# Side-chain replacements in a nanobody against a DUF3024 protein

The surface covered by the starting nanobody was a stretch of β-strands and adjoining loops, including the C-terminus, on a DUF3024 domain-containing protein from Flavobacteriaceae. It offered both nonpolar side chains and backbone groups free to form hydrogen bonds. All structures and effects on binding described here came from computational prediction and are plausible estimates, not measurements.

Target sequence: MQIDLVSKLTHDYLASRLAPNQKKEDQNIFFTYENQTLEIYSIMEGFDGTSVKFPNAKAKRIKSKGIWKVYCMGQSMKWELYKPHSEVKDINEFLKLIDKDKYTMFWS

Starting nanobody: QVQLQESGGGLVQAGGSLRLSCAASAALSTPYLMGWYRQAPGKERAAAAAASSGGRSHAADSVKGRFTISRDNAKNTVYLQMNSLKPEDTAVYYCAAWNLKTGSFDYWGQGTQVTVSS

Structure prediction before any mutation:
Amino acid sequence: MQIDLVSKLTHDYLASRLAPNQKKEDQNIFFTYENQTLEIYSIMEGFDGTSVKFPNAKAKRIKSKGIWKVYCMGQSMKWELYKPHSEVKDINEFLKLIDKDKYTMFWS
Amino acid sequence: QVQLQESGGGLVQAGGSLRLSCAASAALSTPYLMGWYRQAPGKERAAAAAASSGGRSHAADSVKGRFTISRDNAKNTVYLQMNSLKPEDTAVYYCAAWNLKTGSFDYWGQGTQVTVSS
Repeated sequence: MQIDLVSKLTHDYLASRLAPNQKKEDQNIFFTYENQTLEIYSIMEGFDGTSVKFPNAKAKRIKSKGIWKVYCMGQSMKWELYKPHSEVKDINEFLKLIDKDKYTMFWS
Repeated sequence: QVQLQESGGGLVQAGGSLRLSCAASAALSTPYLMGWYRQAPGKERAAAAAASSGGRSHAADSVKGRFTISRDNAKNTVYLQMNSLKPEDTAVYYCAAWNLKTGSFDYWGQGTQVTVSS
């Protein structure tokens, strides 16, 4: 089974956010990686199977430049370029950036 | 411990409007979503709407376009403006604070009844 590096690094990062005693089934942060675009989002689930999705962060691969563009979800509910640090060289840099969340724009 | 207190429920005719308020006894900025669940008679509690401290918001499809959530961080309060009310909106509305970092519902209000007559 072949798992791409972006998905593996992102999965490991999200797993590391679980508290030591938090069950895996209680995980509320997920990702998709398709069409060279990584999106991380949170799900607030209802007790009846309904849910509310909150997009947190996005990285889009720009192969011709060897970079990833970084986006946050603004108050307009549209993806906005993350102006404080709009480009990273790899997914590890992206994950560190959103984890630090220096300007409280990814997890707010 | 933070307490959540709902207000603004009541009896209203179909087509009418109500505005619910939920005041938190202390600041619940990052990482909390504050929002509203509702439970109709004989049904399970369902998500209605939520707002983050950064001003992002979402409403469930069943109420989208009719309900608007807003959040005033300075007052530690979230509001639910309910327009074009229908009898199926009749429910107990609960304010809740959901921790985006842990995925837990750390705080719940006691609920406020909304009754929409036909």

Residues are numbered sequentially along each chain, not by an antibody scheme, and belong to the binder unless assigned to the target.

In the starting model, Leu33, Ala50 and His58 gathered around target Phe54, while Tyr37, Ala50, Trp98 and Phe105 met target Met44. Framework residues covered the target loop bearing Phe47 and Asp48. CDR2 reached the target's terminal Ser108, and the CDR3 backbone hydrogen-bonded to target Gln22 and Asn28.

## 1. Gly55 to Ile and Leu100 to Ile

The candidate combining Gly55 to Ile in CDR2 with Leu100 to Ile in CDR3 ranked lower than the starting design. Gly55 had grazed target Gln75, and the Leu100 backbone had hydrogen-bonded to target Asn28. The candidate could not be placed reliably on the target, so its contacts were unknown. Isoleucine branches close to the backbone and may have strained either loop.

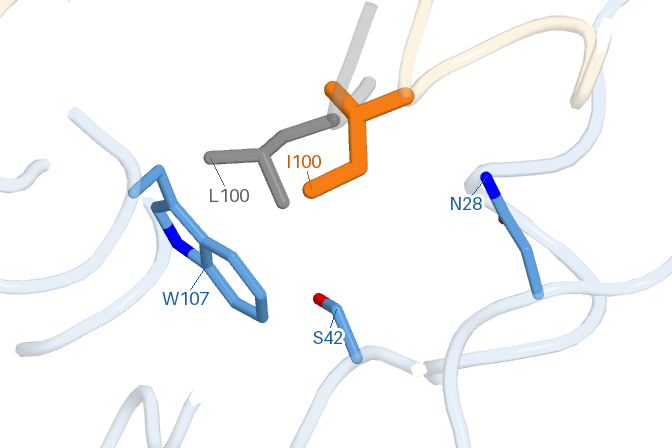
Leu100 to Ile is shown near target Asn28, Ser42 and Trp107, with the old side chain gray, the new one orange and target residues blue. In every panel, a dashed line is a polar contact in that particular model; the text follows the consensus of the predictions, so the two can differ.

## 2. Ala50 to Pro and Gly103 to Ser

Computed binding went down with Ala50 to Pro in CDR2 and Gly103 to Ser in CDR3. Ala50 had rested against target Met44 and Phe54, whereas Gly103 had only brushed target Asn28. No dependable arrangement of the complex emerged. Proline lacks a backbone NH and could have distorted the strand beneath this nonpolar contact, although the serine may also have contributed.

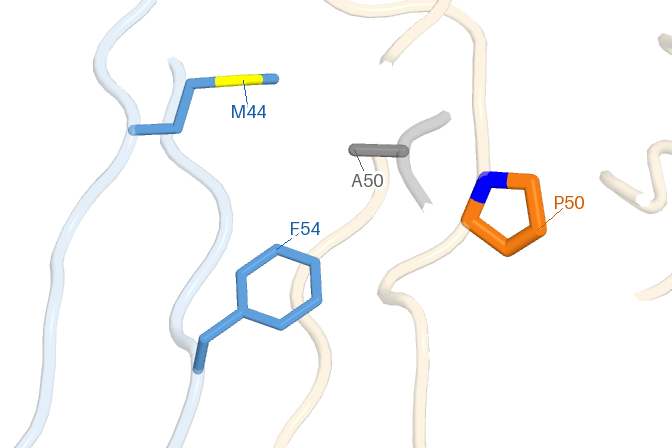
Ala50 to Pro is shown beside target Met44 and Phe54, with the candidate laid onto the earlier design's pose.

## 3. Leu33 to Trp and Gly54 to Asp

Leu33 to Trp in CDR1, together with Gly54 to Asp in CDR2, was predicted to weaken binding. Leu33 had lain against target Phe54, and the Gly54 backbone had bonded to target Gln75. The new complex was too uncertain to interpret. A bulky indole at the center and a charge in a glycine turn were both possible causes.

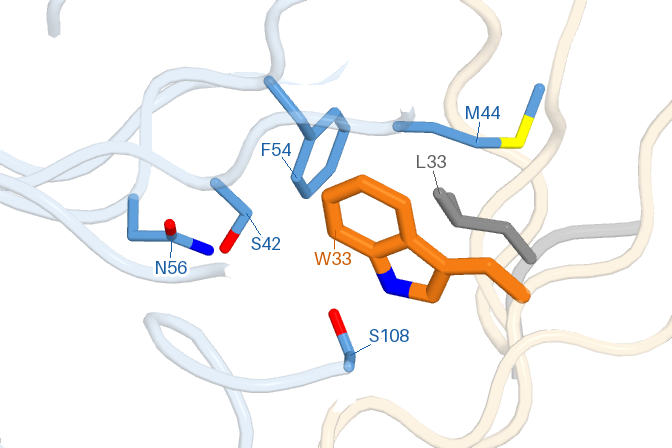
Leu33 to Trp is shown among target Ser42, Met44, Phe54, Asn56 and Ser108.

## 4. Ser52 to Thr and Arg56 to Asn

The CDR2 replacements Ser52 to Thr and Arg56 to Asn left the ranking about the same and were not kept. Both original residues had hydrogen-bonded to the backbone of target Ser108. Thr52 instead leaned on target Phe54 and Ser108. Asn56 retained arginine's bond to the backbone of target Pro55, added one to that of target Met73, and exchanged contact with target Met77 for target Phe54. Elsewhere, Thr30 met target Ser108 and Gly54 lost its bond to target Gln75. Gains and losses apparently balanced.

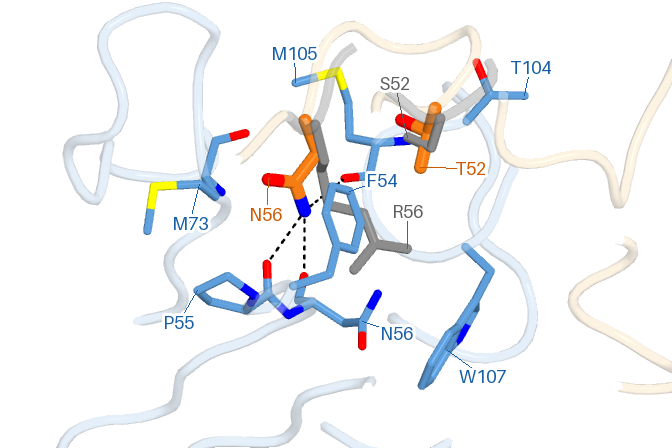
Arg56 to Asn and Ser52 to Thr are shown near target Phe54, Pro55, Met73 and Trp107, with the old binder laid onto the new pose.

## 5. Gly55 to Ala

Gly55 to Ala made no appreciable difference to computed binding and was not carried forward. Like glycine, alanine made only marginal contact with target Gln75, and neighboring Gly54 lost its hydrogen bond to that residue. The turn seemed to tolerate a methyl group without gaining anything from it.

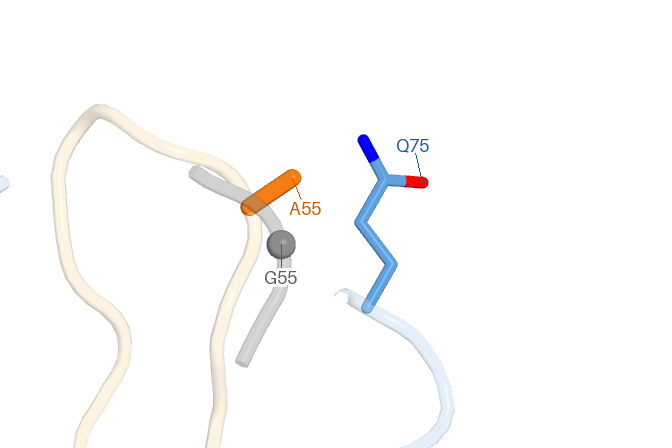
Gly55 to Ala is shown beside target Gln75.

## 6. Gly55 to Ser

With Gly55 to Ser alone, the candidate ranked worse. Its position on the target was uncertain, leaving the fate of the faint contact with target Gln75 unknown. Contacts therefore did not explain why serine fared worse than the similarly sized alanine.

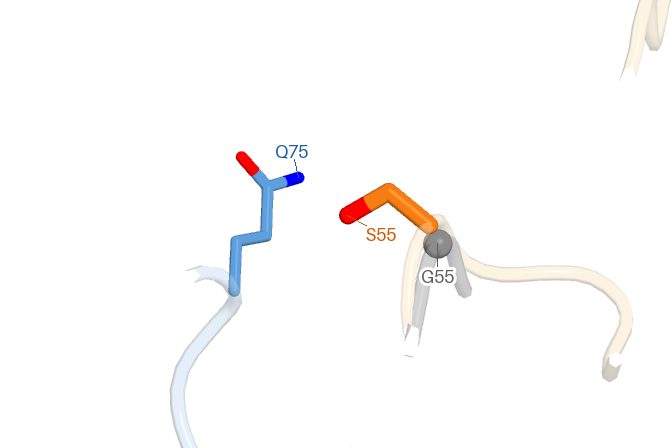
Gly55 to Ser is shown next to target Gln75.

## 7. Arg56 to Ala and Gly103 to Lys

Arg56 to Ala with Gly103 to Lys was expected to reduce affinity, and the starting design remained the running best. Arg56 had stretched along target Met73 and Met77 and bonded to the target backbone at Pro55 and Ser108. Alanine could not supply the side-chain hydrogen bonds of arginine or asparagine, while lysine added bulk and charge near target Asn28. Without a reliable model of the complex, either explanation remained open.

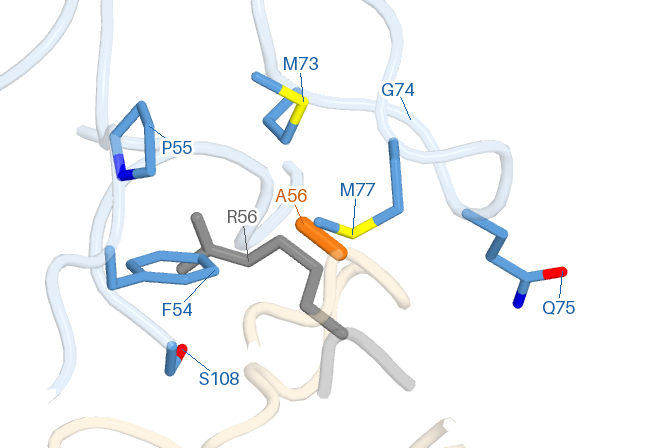
Arg56 to Ala is shown with target Phe54, Pro55, Met73, Met77 and Ser108.

## 8. Leu100 to Met

The single replacement Leu100 to Met ranked far higher and became the running best. Met100 kept leucine's backbone hydrogen bond to target Asn28, added another to target Ser42, and settled against target Trp107, which Thr30 now also contacted. The flexible, unbranched side chain probably reached the indole more easily than leucine could, and sulfur interacts favorably with aromatic rings. The gain came despite losses in the framework, where Tyr37 and Arg45 gave up hydrogen bonds to the target backbone at Glu45 and Phe47.

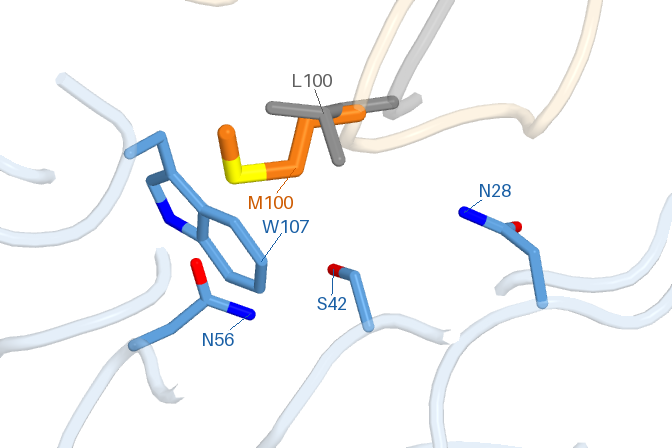
Leu100 to Met is shown among target Asn28, Ser42, Asn56 and Trp107.

## 9. Thr30 to Val and Gly55 to Gln

Adding Thr30 to Val in CDR1 and Gly55 to Gln to the Met100 design sent computed binding sharply down. Thr30 had touched target Trp107, but valine, similar in shape and lacking the hydroxyl, met target Ser108 instead. Gln55 remained at the fringe of target Gln75 despite its length. Framework contacts gained by Tyr37 and Glu44 did not compensate. These modest shifts hardly explained so large a drop, which could not be assigned to either replacement.

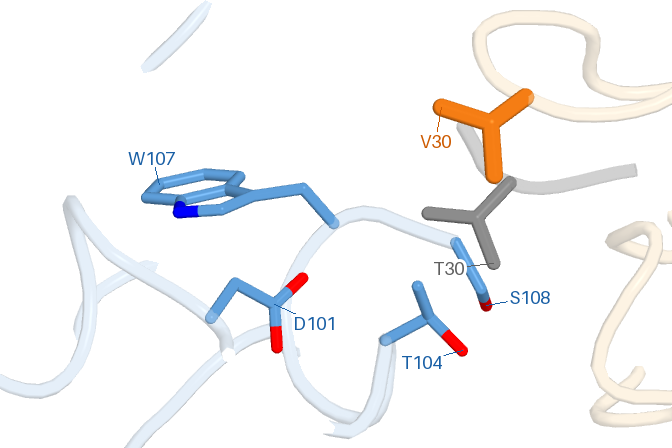
Thr30 to Val is shown near target Asp101, Thr104, Trp107 and Ser108.

## 10. Pro31 to Ser and His58 to Phe

Pro31 to Ser in CDR1 and His58 to Phe in CDR2 were predicted to strengthen binding greatly, and both were carried forward. In the Met100 design, His58 had contacted target Phe47 and Val52. Phe58 lay across target Val52 and Phe54, while Tyr37 took up target Phe47. Position 31 stayed at the margin of target Trp107, and some contacts lapsed, including that of Trp98 with target Asn28. A less polar ring plausibly suited the hydrophobic strand, but serine may also have relaxed CDR1, so the credit belonged to the pair.

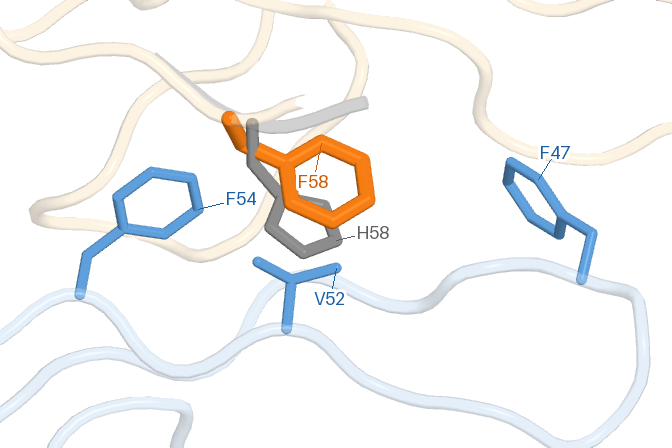
His58 to Phe is shown with target Phe47, Val52 and Phe54.

## 11. Trp98 to Phe and Ser104 to Arg

The candidate with Trp98 to Phe and Ser104 to Arg, both in CDR3, ranked better and became the running best. Trp98 had covered target Ile43, Met44 and Phe54, whereas the smaller ring sat against target Asn28, Ser42 and Met44. Ser104 had lacked a consistent partner, but arginine was long enough to reach target Gln22. Leu33 also gained contact with target Met44, although Gly54 lost a backbone bond to target Ser108. Better central fit, the added edge contact or both could have been responsible.

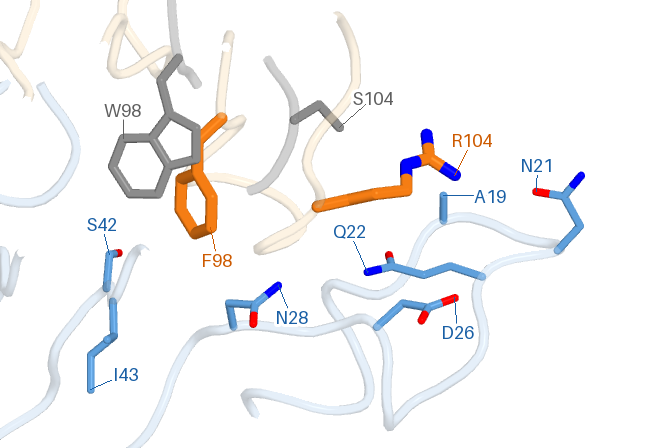
Trp98 to Phe and Ser104 to Arg are shown near target Gln22, Asp26, Asn28, Ser42 and Ile43.

## 12. Ala50 to Leu and Arg104 to Lys

Ala50 to Leu with Arg104 to Lys ranked far lower than the running best. Alanine had touched both Met44 and Phe54 of the target, but the larger leucine retained only the former. Nearby, Tyr37 lost target Met44 and Ala47 lost target Thr50 and Ser51, which suggested that extra bulk had wedged the surfaces apart. Lysine also failed to maintain arginine's contact with target Gln22 despite having the same charge, so either replacement could have been costly.

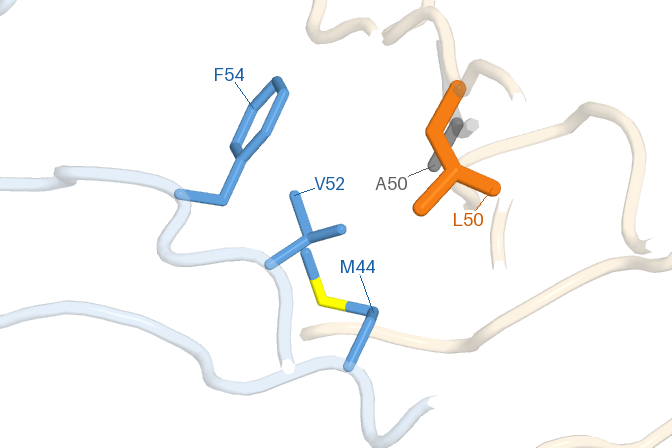
Ala50 to Leu is shown beside target Met44, Val52 and Phe54.

## 13. Ser52 to Met

Ser52 to Met was expected to reduce affinity substantially. Serine had sat against target Phe54 and hydrogen-bonded to the backbone of target Ser108. Methionine lost that bond and spread over target Phe54, Trp107 and Ser108. Meanwhile, CDR3 lost the contacts of Phe98 with target Ser42 and Met100 with target Ser108, along with the backbone pairing of Gly103 with target Asn28. Because Thr52 had surrendered the same hydrogen bond without net cost in candidate 4, crowding of CDR3 seemed the likelier cause.

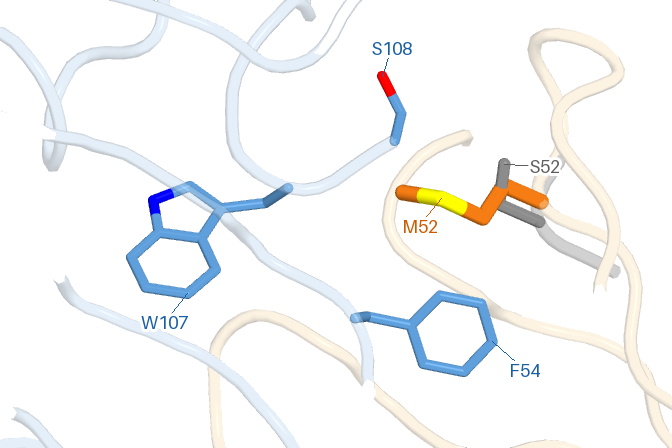
Ser52 to Met is shown with target Phe54, Trp107 and Ser108.

## 14. Gly103 to Ser

When Gly103 to Ser was made alone, computed binding went down steeply. In the running best, the glycine backbone hydrogen-bonded to both the backbone and the side chain of target Asn28. Serine instead used its hydroxyl to bond to the target backbone at Asn28 and Ile29, and its own backbone bonded to target Gln22. Phe98 lost contact with target Ser42. Glycine probably allowed a close approach between the main chains, for which the new bonds were a poor substitute.

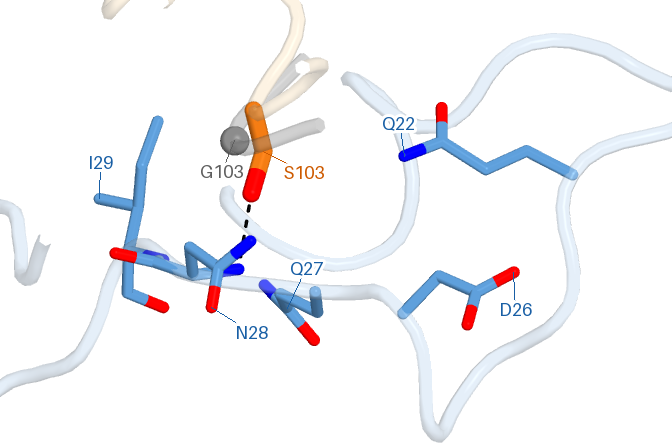
Gly103 to Ser is shown among target Gln22, Asp26, Gln27, Asn28 and Ile29.

## 15. Leu33 to Tyr

Leu33 to Tyr ranked far worse. Leucine had bridged target Met44 and Phe54, whereas tyrosine kept only the latter and extended to target Ser108. Ser52 lost contact with target Phe54, Phe98 lost target Ser42, and the Met100 backbone lost a bond to target Arg17. The site appeared too tight for a large aromatic ring, consistent with the result for the tryptophan-containing pair in candidate 3.

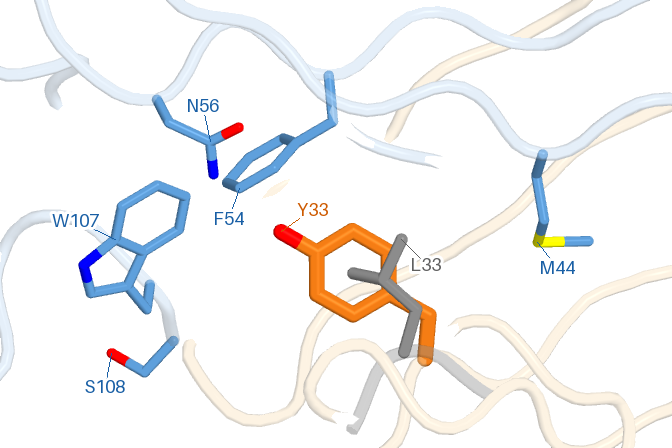
Leu33 to Tyr is shown near target Met44, Phe54, Asn56, Trp107 and Ser108.

## 16. Thr30 to Phe and Gly103 to Ser

Pairing Thr30 to Phe with Gly103 to Ser was predicted to weaken binding markedly. Thr30 had only skimmed the target's C-terminal segment, while phenylalanine lay against target Thr104, Trp107 and Ser108. Ser103, however, again lost glycine's backbone bonds to target Asn28, and Phe98 again left target Ser42. Serine alone had already caused a large drop, so the result showed only that the added aromatic contact did not rescue it.

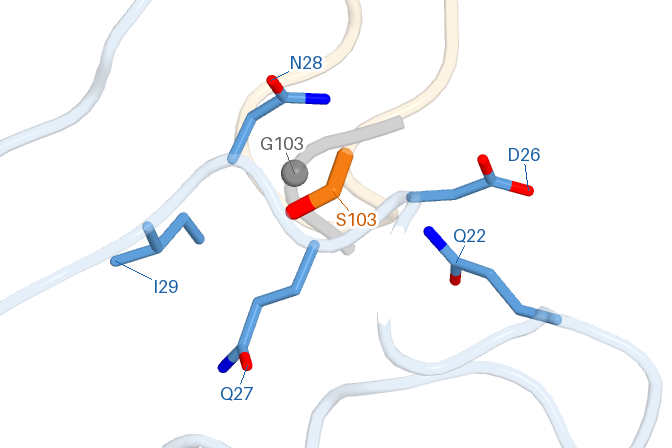
Gly103 to Ser is shown in this candidate with target Gln22, Asp26, Gln27, Asn28 and Ile29.

## 17. Thr30 to Ser and Phe58 to Asn

Thr30 to Ser and Phe58 to Asn were together expected to enhance affinity, and this candidate became the running best. Position 30 remained peripheral. Phe58 had by this stage spanned target Val52 through Pro55, as well as target Met77. Asparagine kept contact with target Val52, Phe54 and Met77 and added a hydrogen bond to the backbone of target Lys53. Arg56 regained its bond to target Pro55 and met target Gly74, while Ser52 lost contact with target Phe54. An amide may have matched the strand's exposed backbone better than a ring, although its effect was not isolated.

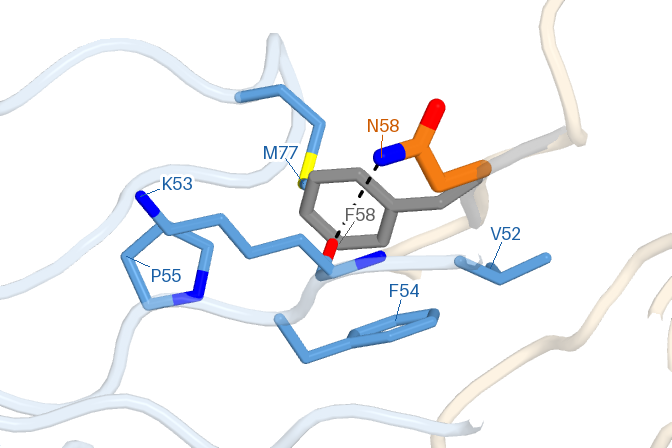
Phe58 to Asn is shown along target Val52, Lys53, Phe54, Pro55 and Met77.

## 18. Ala51 to Gly and Phe98 to Tyr

The combination of Ala51 to Gly in CDR2 and Phe98 to Tyr ranked lower and was not kept. Position 51 scarcely reached target Phe54 with either residue. Tyr98 added hydrogen bonds to target Ser42 and the backbone of target Asn28, but both it and Leu33 lost contact with target Met44, which Ala47 picked up. The polar gains may not have repaid the disturbed nonpolar packing, or glycine may have loosened the base of CDR2.

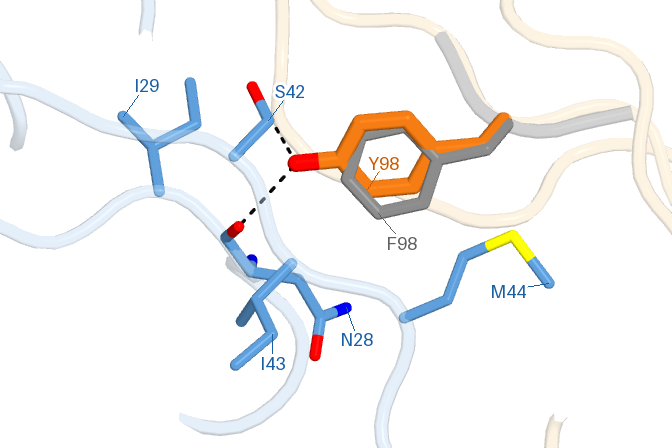
Phe98 to Tyr is shown with target Asn28, Ile29, Ser42, Ile43 and Met44.

## The resulting design and what the predictions favored

Candidate 17 was the best overall, ranking far higher than the start with a confidently predicted interface. Its net replacements were Thr30 to Ser, Pro31 to Ser, His58 to Asn, Trp98 to Phe, Leu100 to Met and Ser104 to Arg.

Final nanobody: QVQLQESGGGLVQAGGSLRLSCAASAALSSSYLMGWYRQAPGKERAAAAAASSGGRSNAADSVKGRFTISRDNAKNTVYLQMNSLKPEDTAVYYCAAFNMKTGRFDYWGQGTQVTVSS

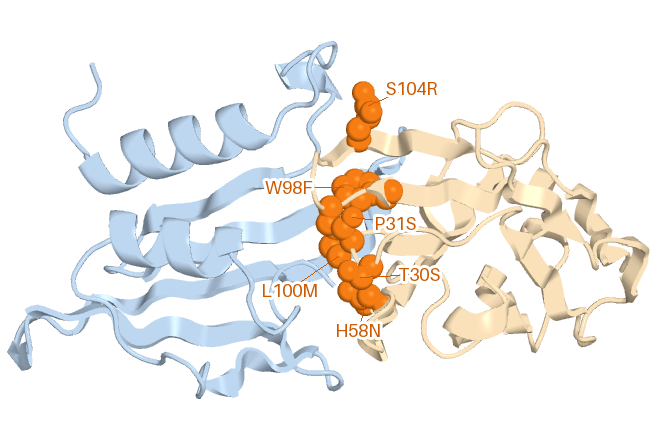
The whole final complex is shown with the target pale blue, the binder pale orange and side chains that differ from the start as orange spheres.

The predictions favored a closely fitted nonpolar center over target Met44 and Phe54, built from a small Ala50, an aliphatic Leu33 and the rings of Phe98 and Phe105. Beside it, they favored a flexible Met100 against target Trp107, the only gain traced to a single replacement. Framework residues Tyr37, Glu44, Arg45 and Ala47 extended the interface over the target segment from Met44 to Ser51.

Around that center, the favored residues hydrogen-bonded to the target backbone: a small Ser52, polar Arg56 and Asn58, and Gly103, pressed close to target Asn28. Ser30, Ser31, Asn58, Phe98 and the long Arg104 beside target Gln22 were supported only as members of pairs.

The predictions disfavored a large aromatic at binder position 33, a long side chain at 52 and even serine at 103. Paired replacements also argued against proline or leucine at 50 and tyrosine at 98, and nothing tried at 55 improved on glycine. Added contacts generally did not raise computed binding when they came at the expense of the central packing or the CDR3 backbone bonds to target Asn28.